# Shaping a minibinder for NADPH-dependent diflavin oxidoreductase 1

A phenylalanine provides the only aromatic ring in this site on the flavodoxin-like domain of human NADPH-dependent diflavin oxidoreductase 1. Around it lie aliphatic side chains, arginines and a loop that mixes polar and nonpolar groups.

Target sequence: LLVLFGSQTGTAQDVSERLGREARRRRLGCRVQALDSYPVVNLINEPLVIFVCATTGQGDPPDNMKNFWRFIFRKNLPSTALCQMDFAVLGLGDSSYAKFNFVAKKLHRRLLQLGGSALLPVCLGDDQHELGPDAAVDPWLRDLW

Starting minibinder, 94 residues: MISPKNKKEVKKILKQIEELIKNLRKVLEEFEERGDKYRSAQRITISAIWGLAKIADELENGPSAEDEEYLKAAEKFIKEARKLLKELRKILKQ

In silico complex, binder last:
Amino acid sequence: LLVLFGSQTGTAQDVSERLGREARRRRLGCRVQALDSYPVVNLINEPLVIFVCATTGQGDPPDNMKNFWRFIFRKNLPSTALCQMDFAVLGLGDSSYAKFNFVAKKLHRRLLQLGGSALLPVCLGDDQHELGPDAAVDPWLRDLW
Amino acid sequence: MISPKNKKEVKKILKQIEELIKNLRKVLEEFEERGDKYRSAQRITISAIWGLAKIADELENGPSAEDEEYLKAAEKFIKEARKLLKELRKILKQ
């Protein structure tokens, strides 16, 4: 299991580390890394990846996934490159902004375009929710396990 | 480091990468049409495309274009990718 995150303020990193602890509690091997710290050339060989990504207020990716973002949207990548990957995308955003979870939605669609298999619909965590992003994240994570 | 000289070398490398990716994508399509018995060839071809794309991304968008050791490594990777393309074409002719 690999958890890759893009985090601007630390929230996505915190969720990713929670995922790592939950996976290890279940005796699953788990790696947690920032997206731009992961060597992207190895991604085609990863069988199971959970992406945890925040969207900034302008709909842009966080700074620590910008290089990954630029690479993964290159149009000359083959549409079968990720055919061995099962993935899930957990988004963290704020519904008061027009581009709510734009990064997570675009990433989910792009991974499908590159041949990956989605385990769940994209999770749209929301800072504006009365209980915060956990209202969407907690049931989604329960379904993931 | 001398910007105009490296710029010309980077442009040459990027053109070689573009040509190689185009040819490797054609080879990948042919292996995919032949089915799963060529899965290893499909995977190797994808890996080469992915690596070439990463090199192009680094040269277009990062400080690596000014790193002479990176340019040498990129040329070495291109040479290996050309060798792989030649081998893959041999397999297709069997």

All structures and effects on binding here are computed rather than measured, so they may be mistaken.

The binder's second helix lays Trp50 against the target's Phe71 and its hydrophobic neighbours, while the first helix meets the target loop around Asn76 and Pro78. Each step makes mutations in the baseline, meaning the best binder so far.

## 1. What do S47A, G51K and L71I do?

On helix 2, Ser47 only grazes target Ile44, and Gly51 only grazes target Val41. Binder Leu71, on helix 3, has no lasting contact with the target.

The combination is predicted to be neutral, and the starting design remains the baseline. Ala47 and Lys51 stay marginal, and Ile71 finds no partner. Binder Arg25 shifts a backbone hydrogen bond from target Leu77 to Lys75, and binder Asp57 loses its salt bridge to target Arg74, with no evident net cost.

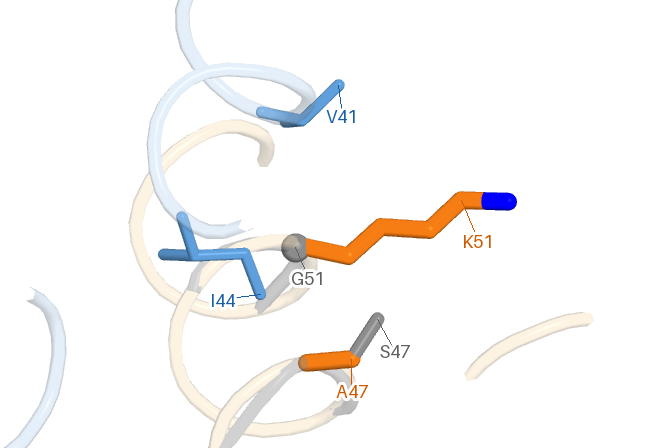
S47A and G51K near target Val41 and Ile44, with old side chains in gray, new ones in orange and target residues in blue. Only one of the repeated predictions is pictured each time, with dashes for its possible hydrogen bonds; only those that persist from model to model count as bonds in the text.

## 2. How does the binder fare with R25Q, I46T and W50E?

Arg25, on helix 1, hydrogen-bonds to the backbone of target Asn76 and Leu77. On helix 2, Ile46 rests against target Ile44 and Ala81, while Trp50 nestles among target Val40, Ile44, Phe71, Ile72, Leu77, Ala81 and Leu82.

Predicted binding is far weaker, so the mutations are dropped. The binder can no longer be placed reliably, which leaves its new contacts unknown. A charged glutamate in so hydrophobic a pocket is the likeliest cause, although the shorter Gln25 and more polar Thr46 could contribute.

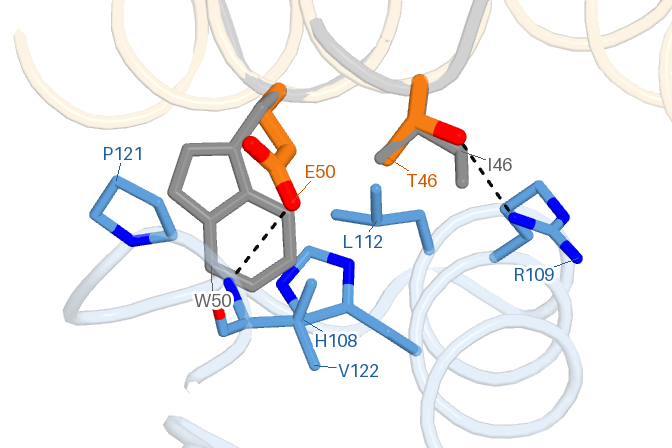
W50E and I46T with the old binder laid onto the new pose, near target His108, Arg109, Leu112, Pro121 and Val122.

## 3. What follows from R43M, S47A and E58D?

All three sit on helix 2. Arg43 hydrogen-bonds to the backbone of target Ile44 and leans on target Gln84, Ser47 brushes the same isoleucine, and Glu58 has no regular partner on the target.

The modelled interaction is about as strong as before, and the baseline stays. Met43 keeps the contact with target Gln84 but cannot donate the hydrogen bond, which suggests that this bond is dispensable. Ala47 and Asp58 contribute no new contacts.

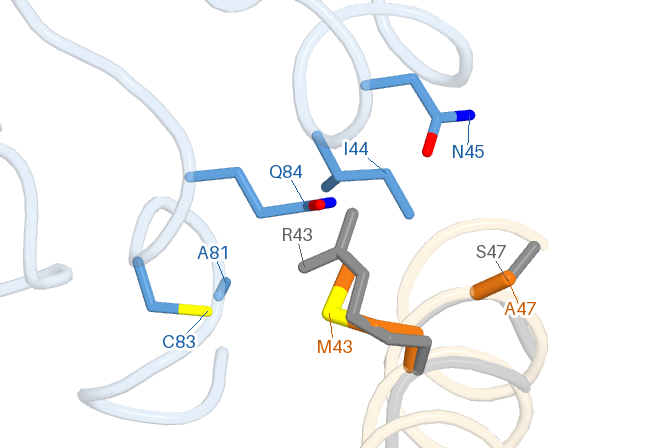
R43M and S47A beside target Ile44, Asn45, Ala81, Cys83 and Gln84.

## 4. What is the effect of V27A, E58D and I78V?

These mutations shorten one side chain on each binder helix. None of the original residues touches the target consistently.

The trimming is predicted to be harmless, but brings no gain and is not kept. The replacements also stay clear of the target, and the modelled fold apparently tolerates the lost bulk.

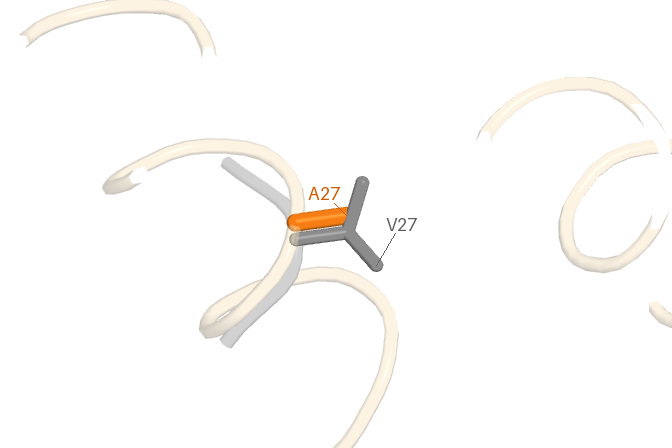
V27A, with no target residue near enough to draw.

## 5. How do I46T, A53E and A56T affect the interface?

Along helix 2, Ile46 contacts target Ile44 and Ala81, Ala53 sits against target Phe71, and Ala56 just reaches target Arg74.

Predicted binding is essentially unchanged, so the baseline stands. Thr46 keeps the isoleucine's partners, making it an unlikely main cause of the loss in step 2. Glu53 touches target Phe71 and Leu77, forms a salt bridge with Arg74 and hydrogen-bonds to Asn76, while Thr56 settles against target Arg74. Binder Arg25, however, loses its bond to target Leu77. That loss and the cost of stripping water from a glutamate may cancel the gains.

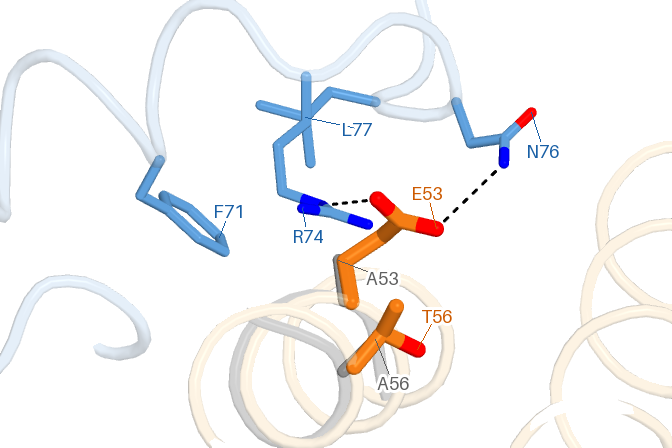
A53E and A56T with target Phe71, Arg74, Asn76 and Leu77.

## 6. What happens with R43M, A81S and R82Q?

Binder Arg43, with its bond to the target Ile44 backbone and its contact with target Gln84, is replaced again. The binder's own Ala81 and Arg82 lie on helix 3, outside the interface.

This set is predicted to be neutral and is left behind. Met43 lies against target Ile44 and Gln84, and the other new residues make no lasting contact. As in step 3, a long nonpolar chain seems able to stand in for arginine.

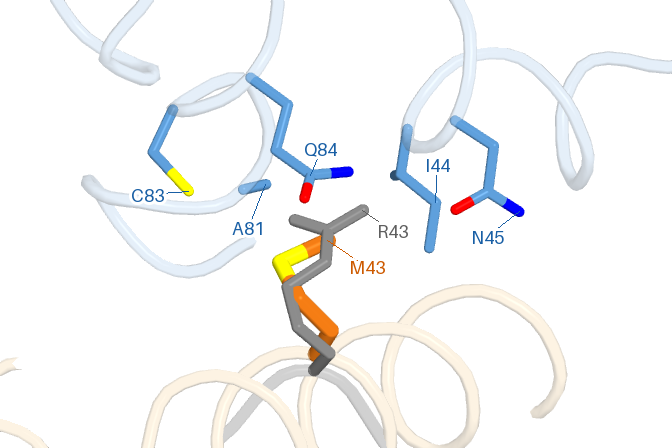
R43M among target Ile44, Asn45, Ala81, Cys83 and Gln84.

## 7. What comes of R39F, A41Y and G51K?

On helix 2, neither Arg39 nor Ala41 engages the target steadily, and Gly51 only skims target Val41.

The variant slightly outperforms the baseline in silico, and all three mutations are carried forward. Phe39 reaches target Cys83 and Gln84, Lys51 rests on target Val41, and Tyr41 has no target partner. Binder Arg25 also settles against target Asn76, while binder Asp57 loses its salt bridge to target Arg74. The new phenyl ring plausibly helps by covering the edge of the site, since the earlier set containing G51K was neutral, but no mutation is tested alone.

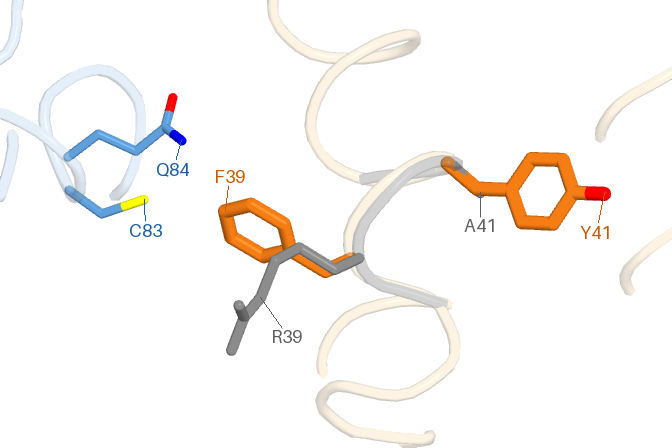
R39F and A41Y, shown with target Cys83 and Gln84.

## 8. How does the design respond to K7L, E29K and E68D?

Lys7 and Glu29 belong to helix 1 and Glu68 to helix 3, all without a persistent target contact.

The modelled interaction gets slightly stronger, making this the new baseline. The replacements remain outside the interface, though binder Arg43 gains a hydrogen bond to the backbone of target Thr80. An indirect effect of charge or helix stability is possible, but the contacts do not single out a mutation.

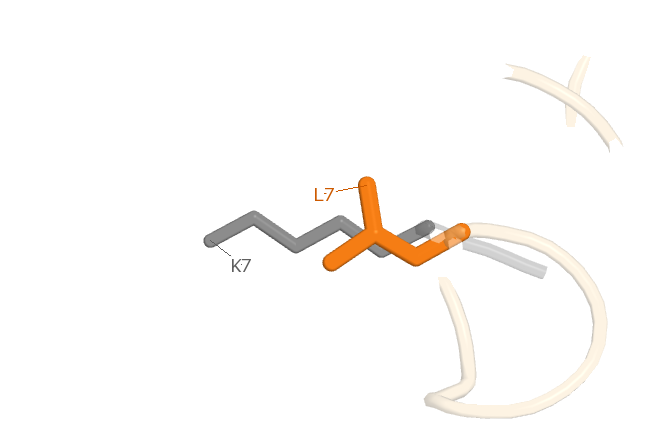
K7L, with no target residue within drawing range.

## 9. What do N23D, K37P and S47A bring?

Binder Asn23, on helix 1, and Lys37, in a loop, have no stable hold on the target. Ser47 lightly touches target Ile44.

Together they are predicted to be neutral and are not adopted. Asp23 and Pro37 gain no partners, and Ala47 stays peripheral. Binder Trp50 trades side-chain contact with target Val40 and Leu43 for contact with Val41 and a hydrogen bond to the Val40 backbone, perhaps an equally good way to sit in the pocket. Binder Arg43 loses its bond to target Thr80.

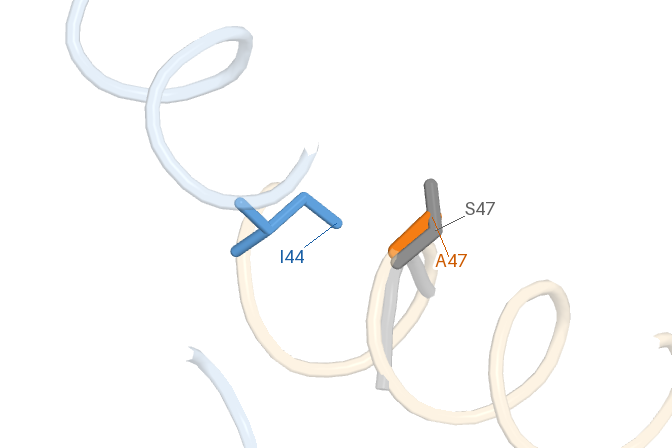
S47A next to target Ile44.

## 10. Where do N23D, L71I and R82Q lead?

Binder Asn23 on helix 1, like Leu71 and Arg82 on helix 3, lies outside the contact surface.

Predicted binding holds level, and the baseline is retained. None of the new side chains engages the target. The bond from binder Arg43 to target Thr80 disappears again, so it probably does not explain the gain in step 8.

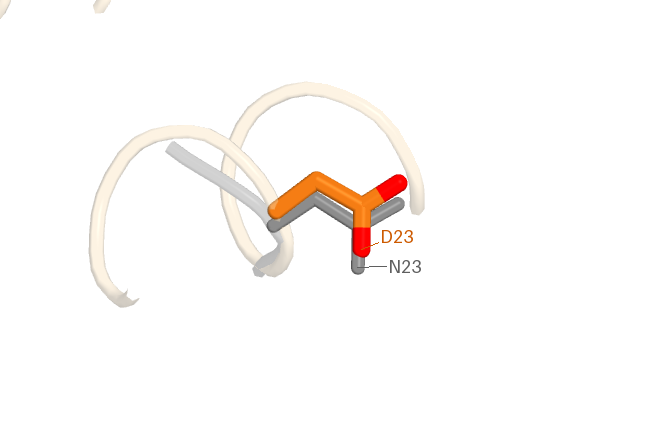
N23D, with no target residue close enough to appear.

## 11. What results from S47A, K76R and I78V?

Ser47 sits at the fringe of target Ile44, while binder Lys76 and Ile78, on helix 3, make no regular target contact.

These conservative mutations are predicted to be harmless, without displacing the baseline. Ala47 remains at the fringe, Arg76 and Val78 find no partners, and binder Trp50 shifts as in step 9. Every set containing S47A has come out level, suggesting that the serine hydroxyl matters little.

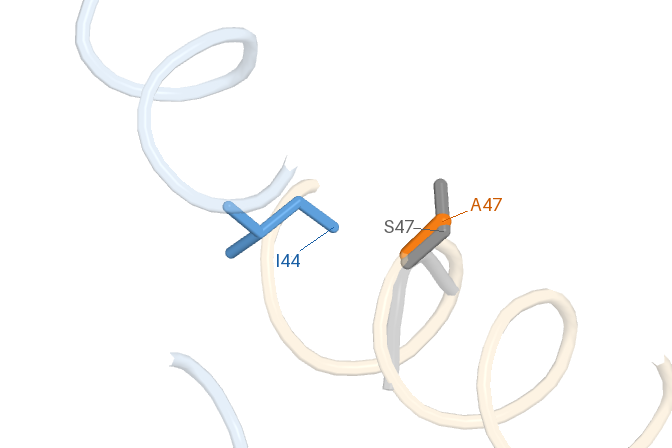
S47A alongside target Ile44.

## 12. How do L28S, W50Y and D57Y play out?

Leu28, on helix 1, covers target Pro78. On helix 2, Trp50 fills the hydrophobic pocket, now including target Leu43, and Asp57 forms a salt bridge with target Arg70.

The variant underperforms by a wide margin in silico and is discarded. Its position on the target is too uncertain to assign contacts. Tyrosine may be too small to replace the indole, serine offers proline little nonpolar surface, and Tyr57 lacks the charge for a salt bridge. Both sets that replace Trp50 fare badly, which points to that residue without isolating it.

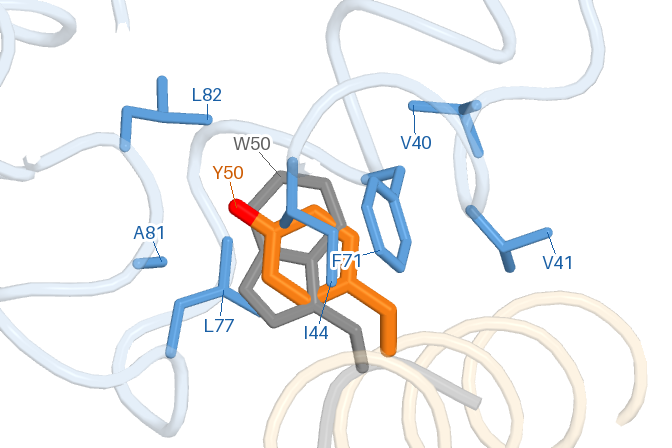
W50Y with target Val40, Val41, Ile44, Phe71, Leu77, Ala81 and Leu82.

## 13. What is the outcome of R25M, L28M and F39L?

All three binder residues face the target loop. Arg25 bonds to its backbone at Asn76 and Leu77, Leu28 meets its Pro78, and Phe39 lies over its Cys83 and Gln84.

The set is predicted to be deleterious, so the baseline stays. Met25 and Met28 both touch target Pro78, but the backbone bonds are gone and Leu39 has no steady partner. Binder Glu32 and Arg43 also lose hydrogen bonds to target Thr80 and Gln84, respectively. A looser grip along the whole loop is the likely reason.

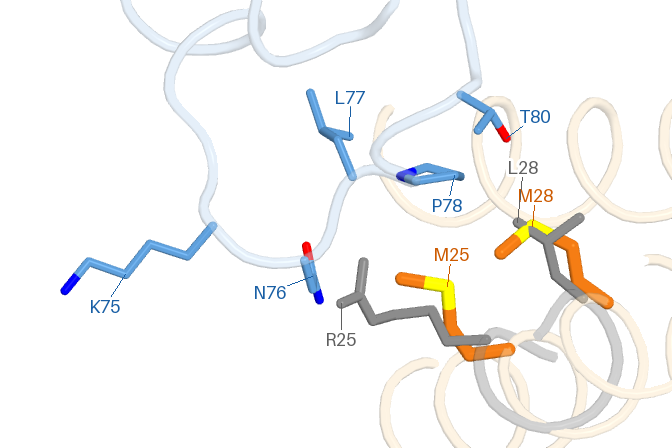
R25M and L28M by target Lys75, Asn76, Leu77, Pro78 and Thr80.

## 14. What happens when I46P, A53Y and K54W are combined?

On helix 2, Ile46 touches target Ile44 and Ala81, Ala53 touches target Phe71, and Lys54 stretches across target Val40, Val41 and Phe71.

The modelled interaction gets much weaker, and the mutations are rejected. Pro46 meets target Pro78 instead, Tyr53 spreads over target Phe71, Arg74, Asn76 and Leu77, and Trp54 no longer reaches target Val40. On helix 1, Ile21 and Leu28 lose their target contacts and Glu32 its hydrogen bond. Proline may distort helix 2 where threonine was tolerated, and the bulky rings may lever helix 1 away.

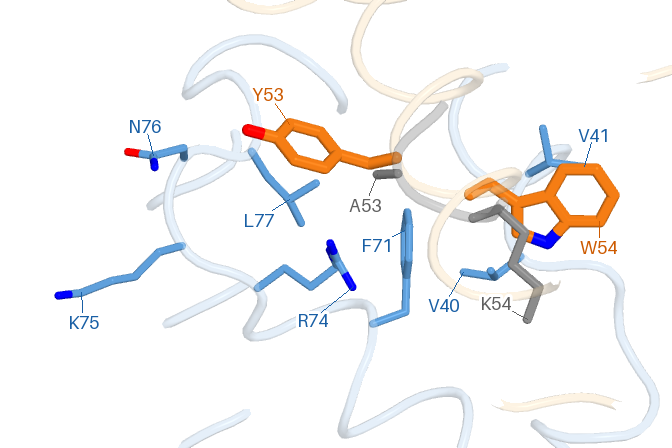
A53Y and K54W with target Val40, Val41, Phe71 and the stretch from Arg74 to Leu77.

## 15. What do M1G, E19K and N23D do together?

Met1 is at the binder's N terminus, and Glu19 and Asn23 are on helix 1. None has a sustained target contact.

Predicted binding is stronger, and this variant becomes the baseline. The new residues also stay off the target, and binder Arg43 loses its bond to target Thr80, so the contacts do not explain the gain. N23D appeared earlier in neutral sets, hinting that the other mutations or the combination matter.

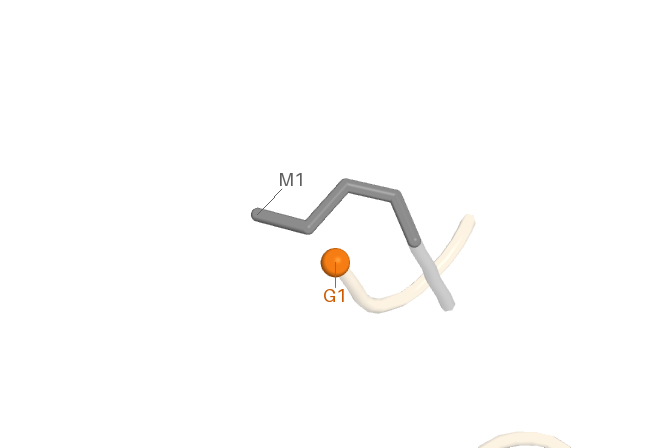
M1G, with no target residue near enough to show.

## Which design comes out best?

The design from step 15 is best overall, carrying M1G, K7L, E19K, N23D, E29K, R39F, A41Y, G51K and E68D. Its predicted binding is far stronger than that of the start, although confidence in the modelled interface is only moderate.

Final sequence: GISPKNLKEVKKILKQIEKLIKDLRKVLKEFEERGDKYFSYQRITISAIWKLAKIADELENGPSAEDDEYLKAAEKFIKEARKLLKELRKILKQ

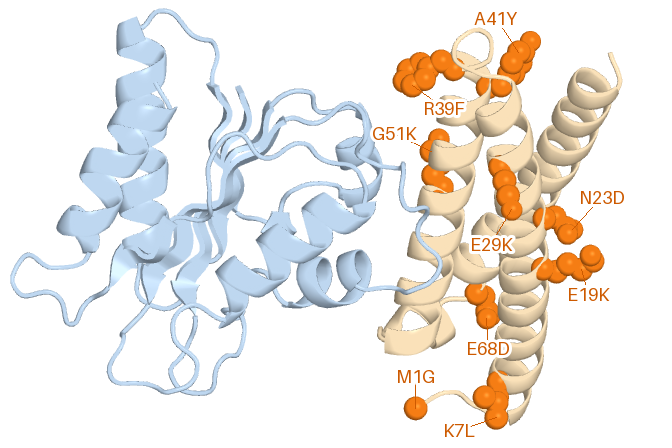
The whole final complex, with the target in pale blue, the binder in pale orange and side chains that differ from the start as orange spheres.

## What does this target want from a binder?

The predictions favor a tryptophan at binder position 50, filling the pocket between target Ile44, Phe71 and Leu77. Around it, the binder supplies nonpolar surface through Ile46, Ala53 and the long stems of Lys51 and Lys54.

Along the target loop, they favor a hydrogen-bond donor such as arginine at binder position 25, aliphatic side chains at 28 and 49 against target Pro78, a glutamate at 32 for target Thr80, and probably an aromatic ring at 39. Acidic residues at binder positions 57 and 60 complement target Arg70 and Arg74. There is some latitude, as the binder tolerates Met43, Thr46, Ala47 and Glu53.

The predictions argue against replacing Trp50, giving up the loop contacts of Arg25 and Phe39, or combining a proline in helix 2 with bulky rings at 53 and 54. Because the mutations come in groups, each of these preferences remains an inference.